# Recognizing a HicB Family Antitoxin: A Minibinder Case Study

## The target and its site

The target is a bacterial HicB family antitoxin, the partner that neutralizes a toxin in a toxin-antitoxin system; the sequence below may be one domain of it.

Target sequence: MSEFRPEISHYTYRVTWSADDQEFVATCAEFPSLSWLATSQIEALQGLQEMLREVIADMAEQELAIHAAEEGMSLNQYVLRKLSAA

The site combines helix, strand and loop. Nonpolar target residues, among them Phe31, Leu34, Trp36, Met51, Val55, Met59 and Ile66, lie near acidic ones: Asp21, Glu23, Glu54 and Asp58. The binder is a 93-residue minibinder that meets this surface largely through its strands.

Starting binder sequence: QESYERRAQIFAYYIPDPENGGSYYIVFTIRVRTEDGERENVLVKFFIPAEEFESMTEEELVEEGERRVEEKAEERGLPIEFEPSSARYQVVQ

The two are predicted to dock like this:
């Protein structure tokens, strides 16, 4: 069945100093190709989390559109059906 | 090689579409220098048909991302300069 993505607050984060960039770099194990750079550790982490929210939302929207098309529905119809079944 | 002189990252996520071929959802981020000497992250997100993406080199992908970043910066009236860095990307399916 589909995998539920855990909340990003549960992800494994790392904030490291990059000597080459002279800034902090935030990364997470769950999406290793995403990073966010900032002059402070907190800004780097917060920026990464905001980017993660956007990316995960975009991917979820695309996955819903794929499933709706498989059922012969518009995205709106499919979303309404899922909310009604809850 | 030139992509290694820019601080850019590429995340690519495949989206299947059996009738029309799939596409890739691209997240391109780059750390740029602004006019006042500060730095900013600029993020652009876009879709590329899978055949087009798979025919592009890494250099072409970075150039496309940078072009979109320049367009976004111009829309905001914010002059930017790309700094030497490396590019990275990951395809997720």
């Amino acid at each position: 069945m589909s995998e539920f993505r855990p909340e990003i607050s549960h992800y494994t984060y790392r904030v490291t100093w990059s000597a080459d960039d002279q800034e902090f770099v935030a990364t997470c194990a769950e999406f290793p190709s995403l990073s966010w750079l900032a002059t402070s550790q907190i800004e780097a982490l917060q920026g990464l989390q905001e980017m993660l929210r956007e990316v995960i939302a975009d991917m979820a929207e695309q996955e819903l559109a794929i499933h709706a098309a498989e059922e012969g529905m518009s995205l709106n119809q499919y979303v309404l059906r899922k909310l009604s079944a809850a | 090689q030139e992509s290694y002189e820019r601080r850019a990252q590429i995340f690519a996520y495949y989206i299947p579409d059996p009738e029309n071929g799939g596409s890739y959802y691209i997240v391109f981020t780059i750390r740029v220098r602004t006019e006042d000497g500060e730095r900013e992250n600029v993020l652009v997100k876009f879709f590329i048909p899978a055949e087009e993406f798979e025919s592009m080199t890494e250099e072409e992908l970075v150039e496309e991302g940078e072009r979109r970043v320049e367009e976004k910066a111009e829309e905001r009236g914010l002059p930017i300069e790309f700094e030497p860095s490396s590019a990275r990307y990951q395809v997720v399916q």

All structures here are computed models, and every effect on binding is a computed estimate, not a laboratory measurement. Each round began from the best design so far.

## Round 1: Arg7Lys and Asp17Leu

For the Arg7Lys, Asp17Leu variant, the predicted binding affinity improved, and both mutations were carried forward. On binder strand 1, Arg7 had packed against target Asp21 and formed a salt bridge with it; Lys7 kept the salt bridge. In a binder loop, Asp17 had no steady contact, whereas Leu17 packed on target Ala65 and Ile66. A nonpolar side chain probably suits that patch better than a charged one, though the pair was tested together.

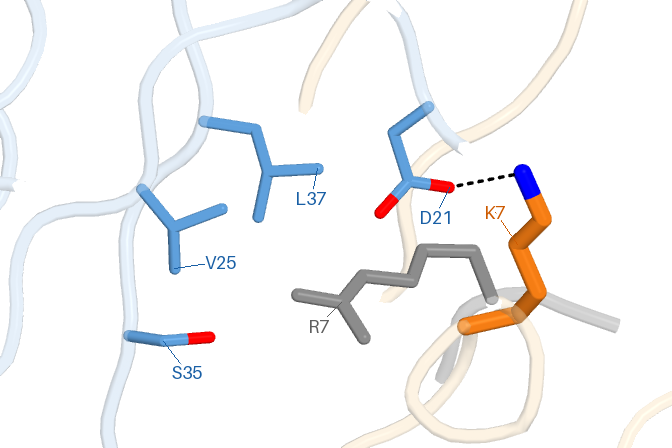
Arg7Lys on the binder, with the old side chain in gray, the new one in orange and target residues Asp21, Val25, Ser35 and Leu37 in blue. Only one of the repeated predictions is pictured each time, with dashes for its possible hydrogen bonds; the text follows the consensus of the predictions, so the two can differ.

## Round 2: Arg39Phe and Arg88Gly

Applied to this binder, Arg39Phe with Arg88Gly was predicted to be strongly detrimental to binding the target, so neither was kept. Arg39, on strand 3, had hydrogen-bonded to the backbone of target Asp21 and paired with target Glu23; Phe39 made no steady contact. Arg88, on strand 4, had only grazed target Pro32 and Ser33, and Gly88 lost even that. The likely reason is that an uncharged ring cannot replace a positive charge beside Glu23.

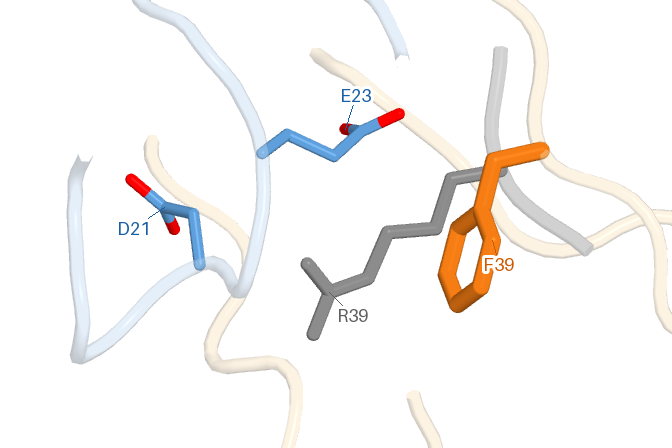
Arg39Phe on the binder, near target residues Asp21 and Glu23.

## Round 3: Ser3Asp and Tyr25Gln

Entry for the Ser3Asp, Tyr25Gln variant: a modelled verdict of impaired binder, and the mutations were dropped. Residue 3, in a binder loop, had no steady contact before or after. On strand 2, Tyr25 had hydrogen-bonded to target Asp58 and packed on Asp58 and Met59; Gln25 made only slight contact with Asp58 and Gln62. Losing the aromatic ring's packing may explain the decline, although Ser3Asp was not tested separately.

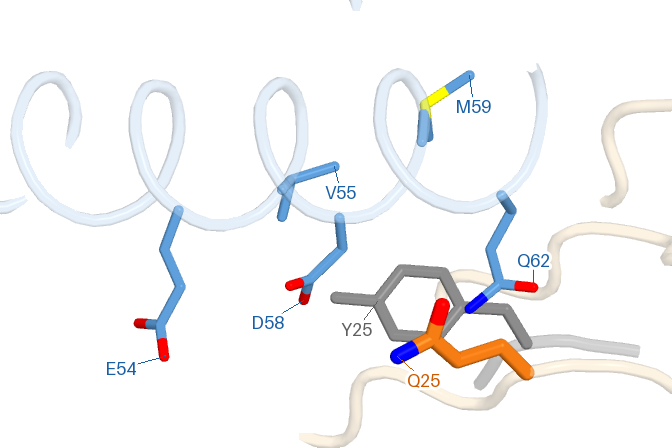
Tyr25Gln on the binder, near target residues Glu54, Val55, Asp58, Met59 and Gln62.

## Round 4: Arg31Lys and Arg39Asn

As a result of Arg31Lys and Arg39Asn, affinity was predicted to decrease greatly, and the best design so far stood. On strand 2, Arg31 had paired with target Glu23, hydrogen-bonded to the backbone of target Leu37 and packed on that residue. Lys31 kept the packing and the Glu23 salt bridge, lost the Leu37 hydrogen bond, and gained contacts with target Asp21, including a salt bridge. Asn39 kept only faint contact with Asp21 and Glu23. The loss of charge at position 39 is a plausible cause, but the pair cannot be separated.

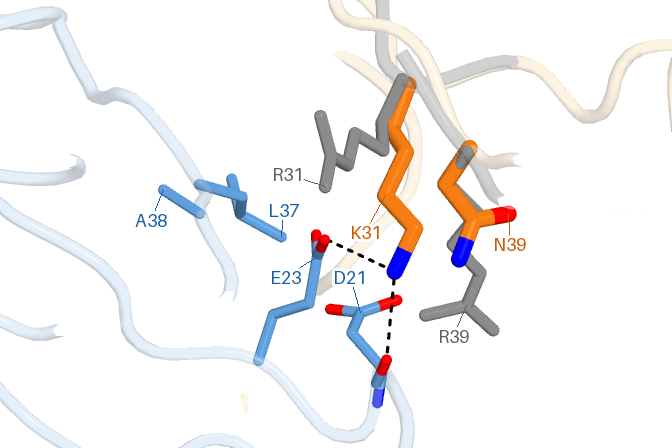
Arg31Lys and Arg39Asn on the binder, near target residues Asp21, Glu23, Leu37 and Ala38.

## Round 5: Gln9Ala and Arg39Lys

With Gln9Ala and Arg39Lys, the binder was predicted to bind the target about as tightly as before; neither mutation was carried forward. On strand 1, Gln9 had packed on target Ser33 and Ser35 and hydrogen-bonded to Ser35, while the smaller Ala9 made only light contact there. Lys39 preserved both of Arg39's interactions, with the Asp21 backbone and Glu23. That fits a need for positive charge at position 39.

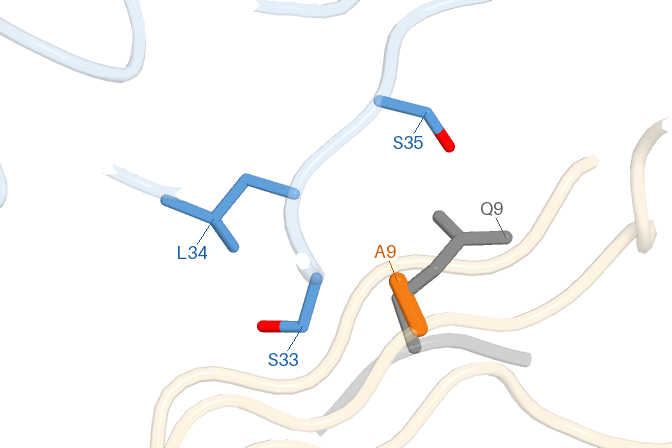
Gln9Ala on the binder, near target residues Ser33, Leu34 and Ser35.

## Round 6: Arg88Leu and Gln90Met

For the Arg88Leu, Gln90Met variant, the predicted binding affinity declined, and the mutations were set aside. On strand 4, Gln90 had packed on target Pro32 and hydrogen-bonded to Ser33, both to its backbone and to the residue itself; Met90 made no steady contact. Arg88's slight contact with Pro32 and Ser33 also disappeared with Leu88. Met cannot replace the hydrogen bonds of Gln, a possible reason for the decline.

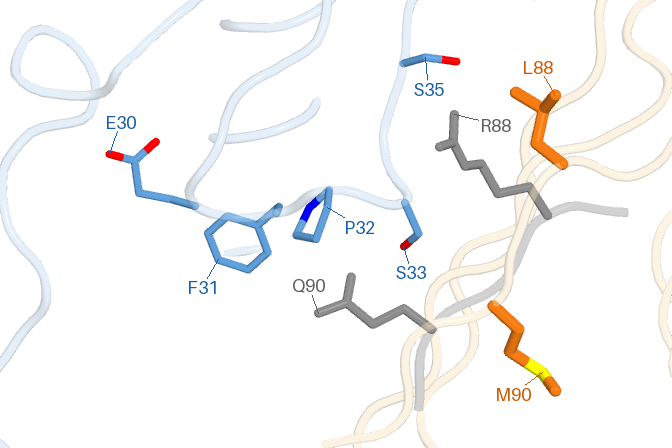
Gln90Met and Arg88Leu on the binder, near target residues Glu30, Phe31, Pro32, Ser33 and Ser35.

## Round 7: Tyr4Asn and Leu43Ser

Applied to this binder, Tyr4Asn with Leu43Ser was predicted to be strongly detrimental to binding the target, and neither was retained. Tyr4, in a binder loop, had only lightly met target Asp21; Asn4 had no steady contact. On strand 3, Leu43 had packed on target Met51, which the small, polar Ser43 hardly reached. Binder Leu17 also lost its packing on Ala65. Weaker nonpolar contact with Met51 may have contributed.

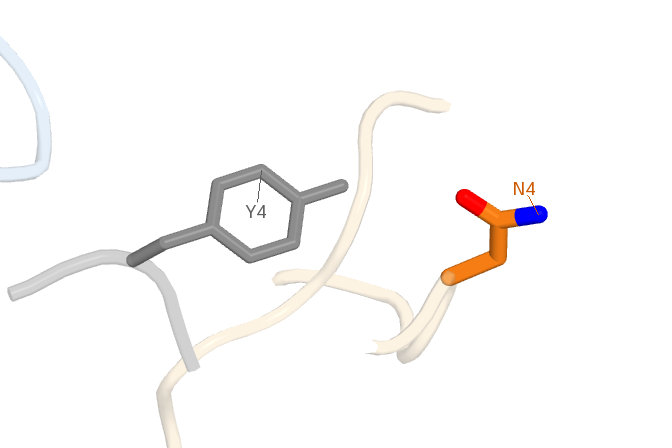
Tyr4Asn on the binder, with the old binder laid onto the new pose and no target residue close enough to be drawn.

## Round 8: Leu17Val and Arg31Lys

Entry for the Leu17Val, Arg31Lys variant: a modelled verdict of badly impaired binder, so both were discarded. Val17 lost Leu17's packing on target Ala65 and Ile66, perhaps because its side chain is shorter. Lys31 kept the salt bridge with target Glu23 and the packing on Leu37, but not the hydrogen bond to the Leu37 backbone. Binder Arg39 also lost its salt bridge with Glu23. No single change can be blamed.

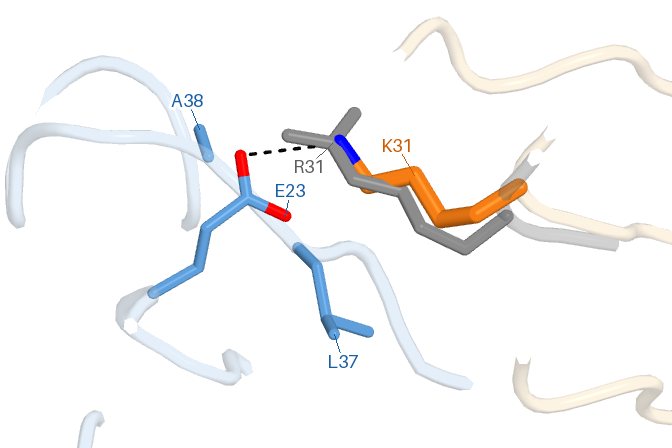
Arg31Lys on the binder, near target residues Glu23, Leu37 and Ala38.

## Round 9: Leu17Lys and Arg31Leu

As a result of Leu17Lys and Arg31Leu, affinity was predicted to decrease, and the best design so far remained in place. Lys17 had no steady contact where Leu17 had packed on target Ala65 and Ile66. Leu31 packed on target Asp21 and Leu37 but, being uncharged, could not pair with Glu23. Binder Arg39 lost its own Glu23 salt bridge too, while gaining packing on Asp21.

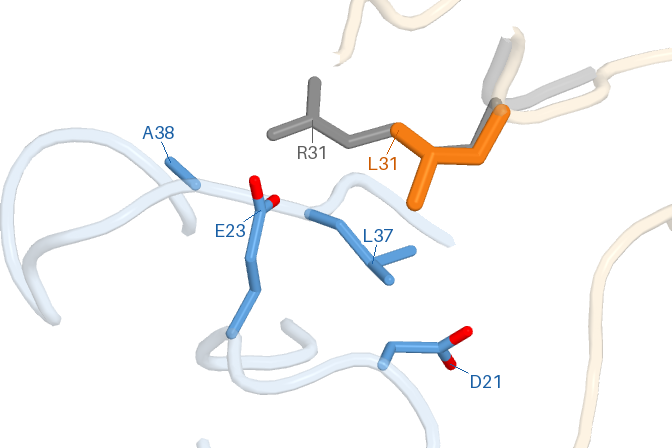
Arg31Leu on the binder, near target residues Asp21, Glu23, Leu37 and Ala38.

## Round 10: Tyr13Lys and Thr29Val

With Tyr13Lys and Thr29Val, the binder was predicted to bind the target more tightly, and both mutations were carried forward. On strand 1, Lys13 kept Tyr13's packing on target Met59 but lost a hydrogen bond to Glu63. On strand 2, Thr29 had only skimmed target Ser35, Trp36 and Met51, whereas Val29 packed on Trp36 and Met51. Val's nonpolar side chain plausibly suits those two neighbors, though Tyr13Lys may have mattered as well.

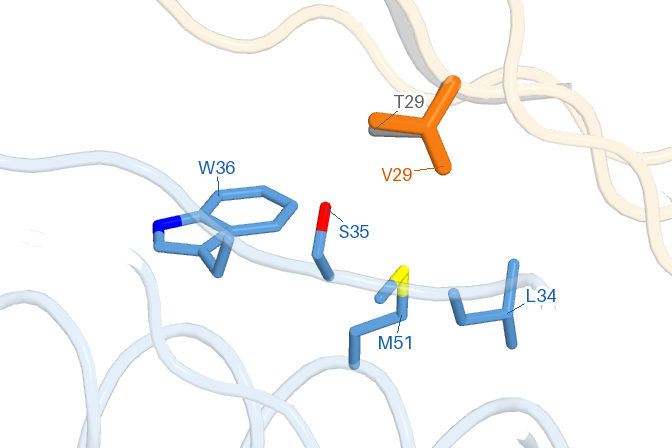
Thr29Val on the binder, near target residues Leu34, Ser35, Trp36 and Met51.

## Round 11: Ile10Tyr and Leu17Thr

For the Ile10Tyr, Leu17Thr variant, the predicted binding affinity declined, and neither mutation was kept. On strand 1, residue 10 kept its backbone hydrogen bond to target Ser33. Thr17, smaller and more polar than Leu17, lost the packing on target Ala65 and Ile66. Binder Pro18 also lost its packing on Ala69, and Gln90 its contacts with Ser33, so the cause may be spread across the interface.

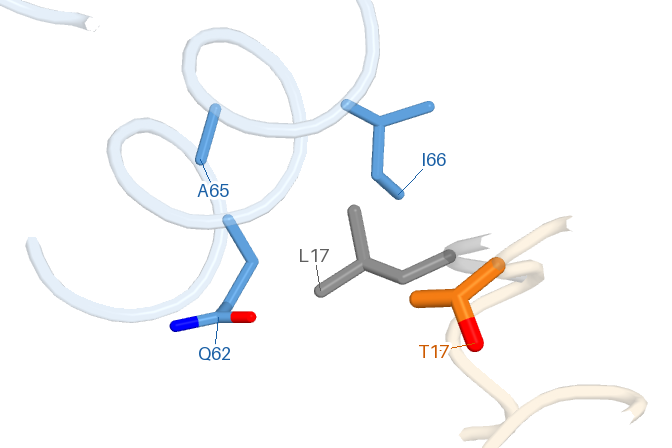
Leu17Thr on the binder, near target residues Gln62, Ala65 and Ile66.

## Round 12: Gln9Ser and Tyr89Met

Applied to this binder, Gln9Ser with Tyr89Met was predicted to be beneficial for binding the target, and both were carried forward. Gln9 had hydrogen-bonded to target Ser35 and its backbone and packed on that residue. Ser9 kept a hydrogen bond to Ser35, formed another to the Ser33 backbone and packed on Leu34. On strand 4, residue 89 touched Ser33 only lightly in either form. Since binder Gln90 lost its Ser33 contacts, the contacts do not clearly explain the gain.

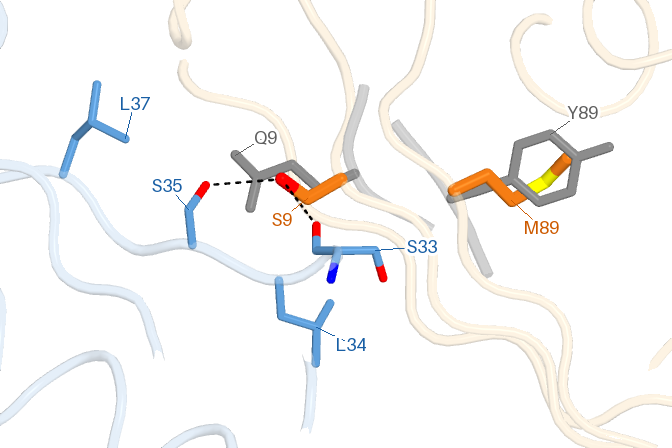
Gln9Ser and Tyr89Met on the binder, near target residues Ser33, Leu34, Ser35 and Leu37.

## Round 13: Pro16Tyr and Asn41Tyr

Entry for the Pro16Tyr, Asn41Tyr variant: a modelled verdict of badly impaired binder, and the mutations were dropped. In a binder loop, Pro16 had packed on target Ile66, which Tyr16 scarcely met. On strand 3, Asn41 had packed on target Trp36 and hydrogen-bonded to the Leu37 backbone; Tyr41 packed on Trp36 and Met51 without that hydrogen bond. The predicted pose also shifted, perhaps because the larger side chains fitted poorly.

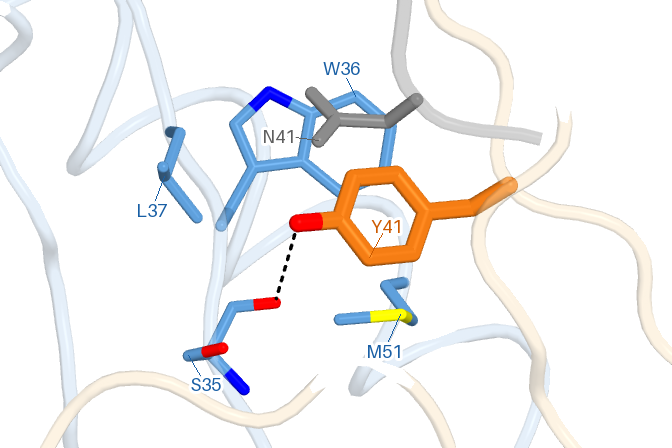
Asn41Tyr on the binder, near target residues Ser35, Trp36, Leu37 and Met51.

## Round 14: Phe11Gln and Arg31Lys

As a result of Phe11Gln and Arg31Lys, affinity was predicted to decrease greatly, so neither was adopted. On strand 1, Phe11 had packed on target Phe4, Phe31, Leu34 and Met59; Gln11 kept Phe31 and Leu34, added Ser33, and lost the other two. Lys31 retained only the Glu23 salt bridge. The pose shifted as well. Replacing an aromatic side chain with a polar one in a nonpolar pocket is a likely contributor.

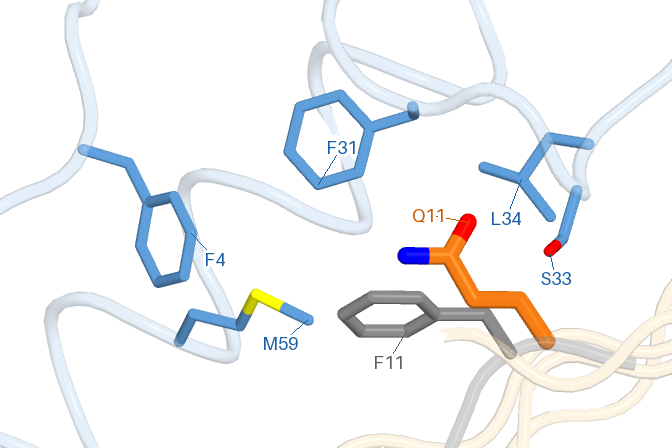
Phe11Gln on the binder, near target residues Phe4, Phe31, Ser33, Leu34 and Met59.

## Round 15: Glu2Tyr and Gln93Glu

With Glu2Tyr and Gln93Glu, the binder was predicted to bind the target about as tightly as before, and the best design so far was left unchanged. Glu2 had brushed target Asp20, while Tyr2 had no steady contact. Residue 93 had none in either form. These chain ends seem to contribute little, which would fit the result.

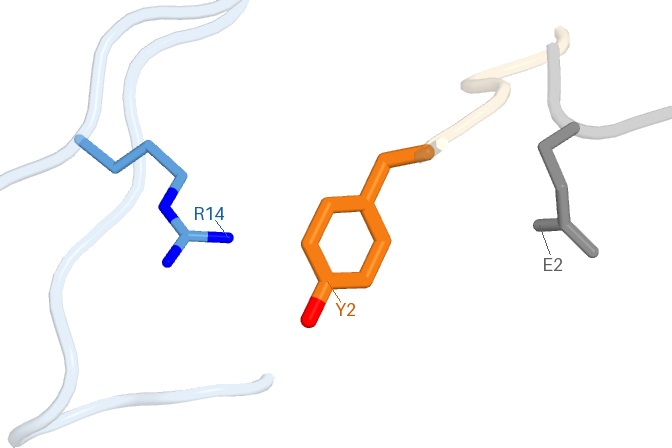
Glu2Tyr on the binder, with the old binder laid onto the new pose, near target residue Arg14.

## Round 16: Gln1Lys and Val29Thr

For the Gln1Lys, Val29Thr variant, the predicted binding affinity declined, and both were rejected. Residue 1 lost a faint contact with target Asp20. Thr29 still packed on target Trp36 and Met51, but it is more polar than Val29, which may suit these neighbors less well. Binder Ser3 and Tyr4 also lost hydrogen bonds to Asp21, and Tyr4 its packing on Val25.

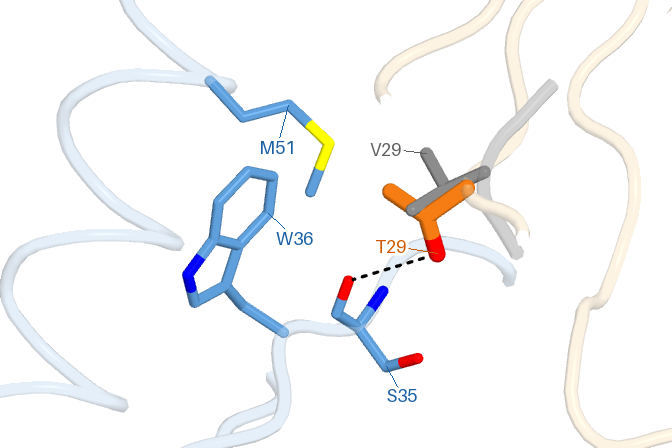
Val29Thr on the binder, near target residues Ser35, Trp36 and Met51.

## Round 17: Gln1Arg and Glu5Arg

Applied to this binder, Gln1Arg with Glu5Arg was predicted to be neutral for binding the target, and neither was carried forward. Arg1 formed a salt bridge with target Asp20. Glu5 had made a backbone hydrogen bond to target Asp21 despite their like charges; Arg5 instead packed on Asp20. Binder Ser3 and Tyr4 lost the same contacts as in the previous round. Gains in charge pairing may have offset those losses.

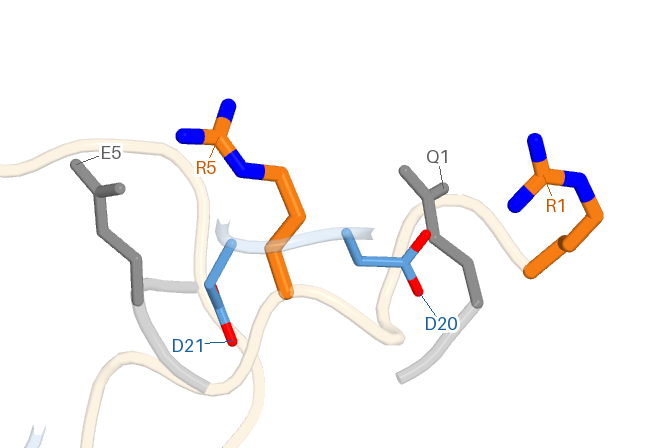
Glu5Arg and Gln1Arg on the binder, with the old binder laid onto the new pose, near target residues Asp20 and Asp21.

## The best design overall

The best design overall was the one reached in round 12. It carries Arg7Lys, Gln9Ser, Tyr13Lys, Asp17Leu, Thr29Val and Tyr89Met, and is predicted to bind far better than the start.

Final binder sequence: QESYERKASIFAKYIPLPENGGSYYIVFVIRVRTEDGERENVLVKFFIPAEEFESMTEEELVEEGERRVEEKAEERGLPIEFEPSSARMQVVQ

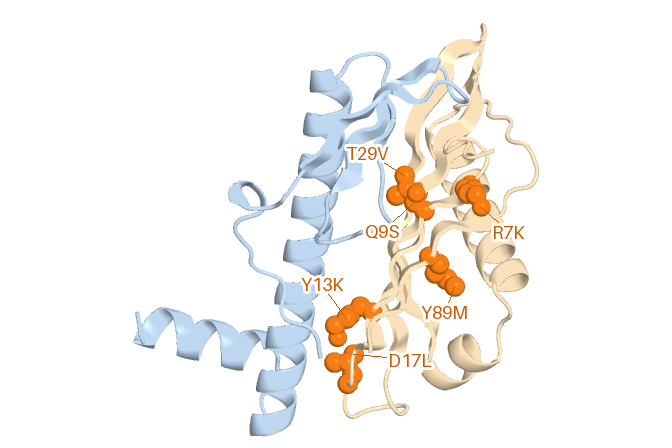
The whole final complex, with the target in pale blue, the binder in pale orange and the side chains that differ from the start as orange spheres.

## What this target wants from a binder

The predictions favor a positive charge at binder position 39, facing target Glu23 and the Asp21 backbone. Lys was tolerated there in a neutral pair, while Phe and Asn appeared in pairs that fared far worse. At position 31, Arg is the safest choice: every pair containing Lys or Leu declined, though a partner mutation was always present.

Nonpolar side chains are favored where the target is nonpolar. Leu17 reaches Ala65 and Ile66; Val, Thr and Lys all lost that contact, each in a weaker pair. Val29 beside Trp36 and Met51 has support from both directions, since gaining it accompanied an improvement and reverting it a decline, again with partners. Phe11 and Leu43 also look worth keeping, as does Tyr25, which combines packing with a hydrogen bond to Asp58.

Asn41 and Pro16 are best left alone, since swapping both for bulky Tyr went with a shifted pose and a large predicted loss. Position 9 is more forgiving: Ala came in a neutral pair and Ser in an improved one. Changes at the chain ends offered little, and a new salt bridge there brought no net predicted gain. The predictions therefore favor matching charge and nonpolar surface at the center before adding contacts at the edge.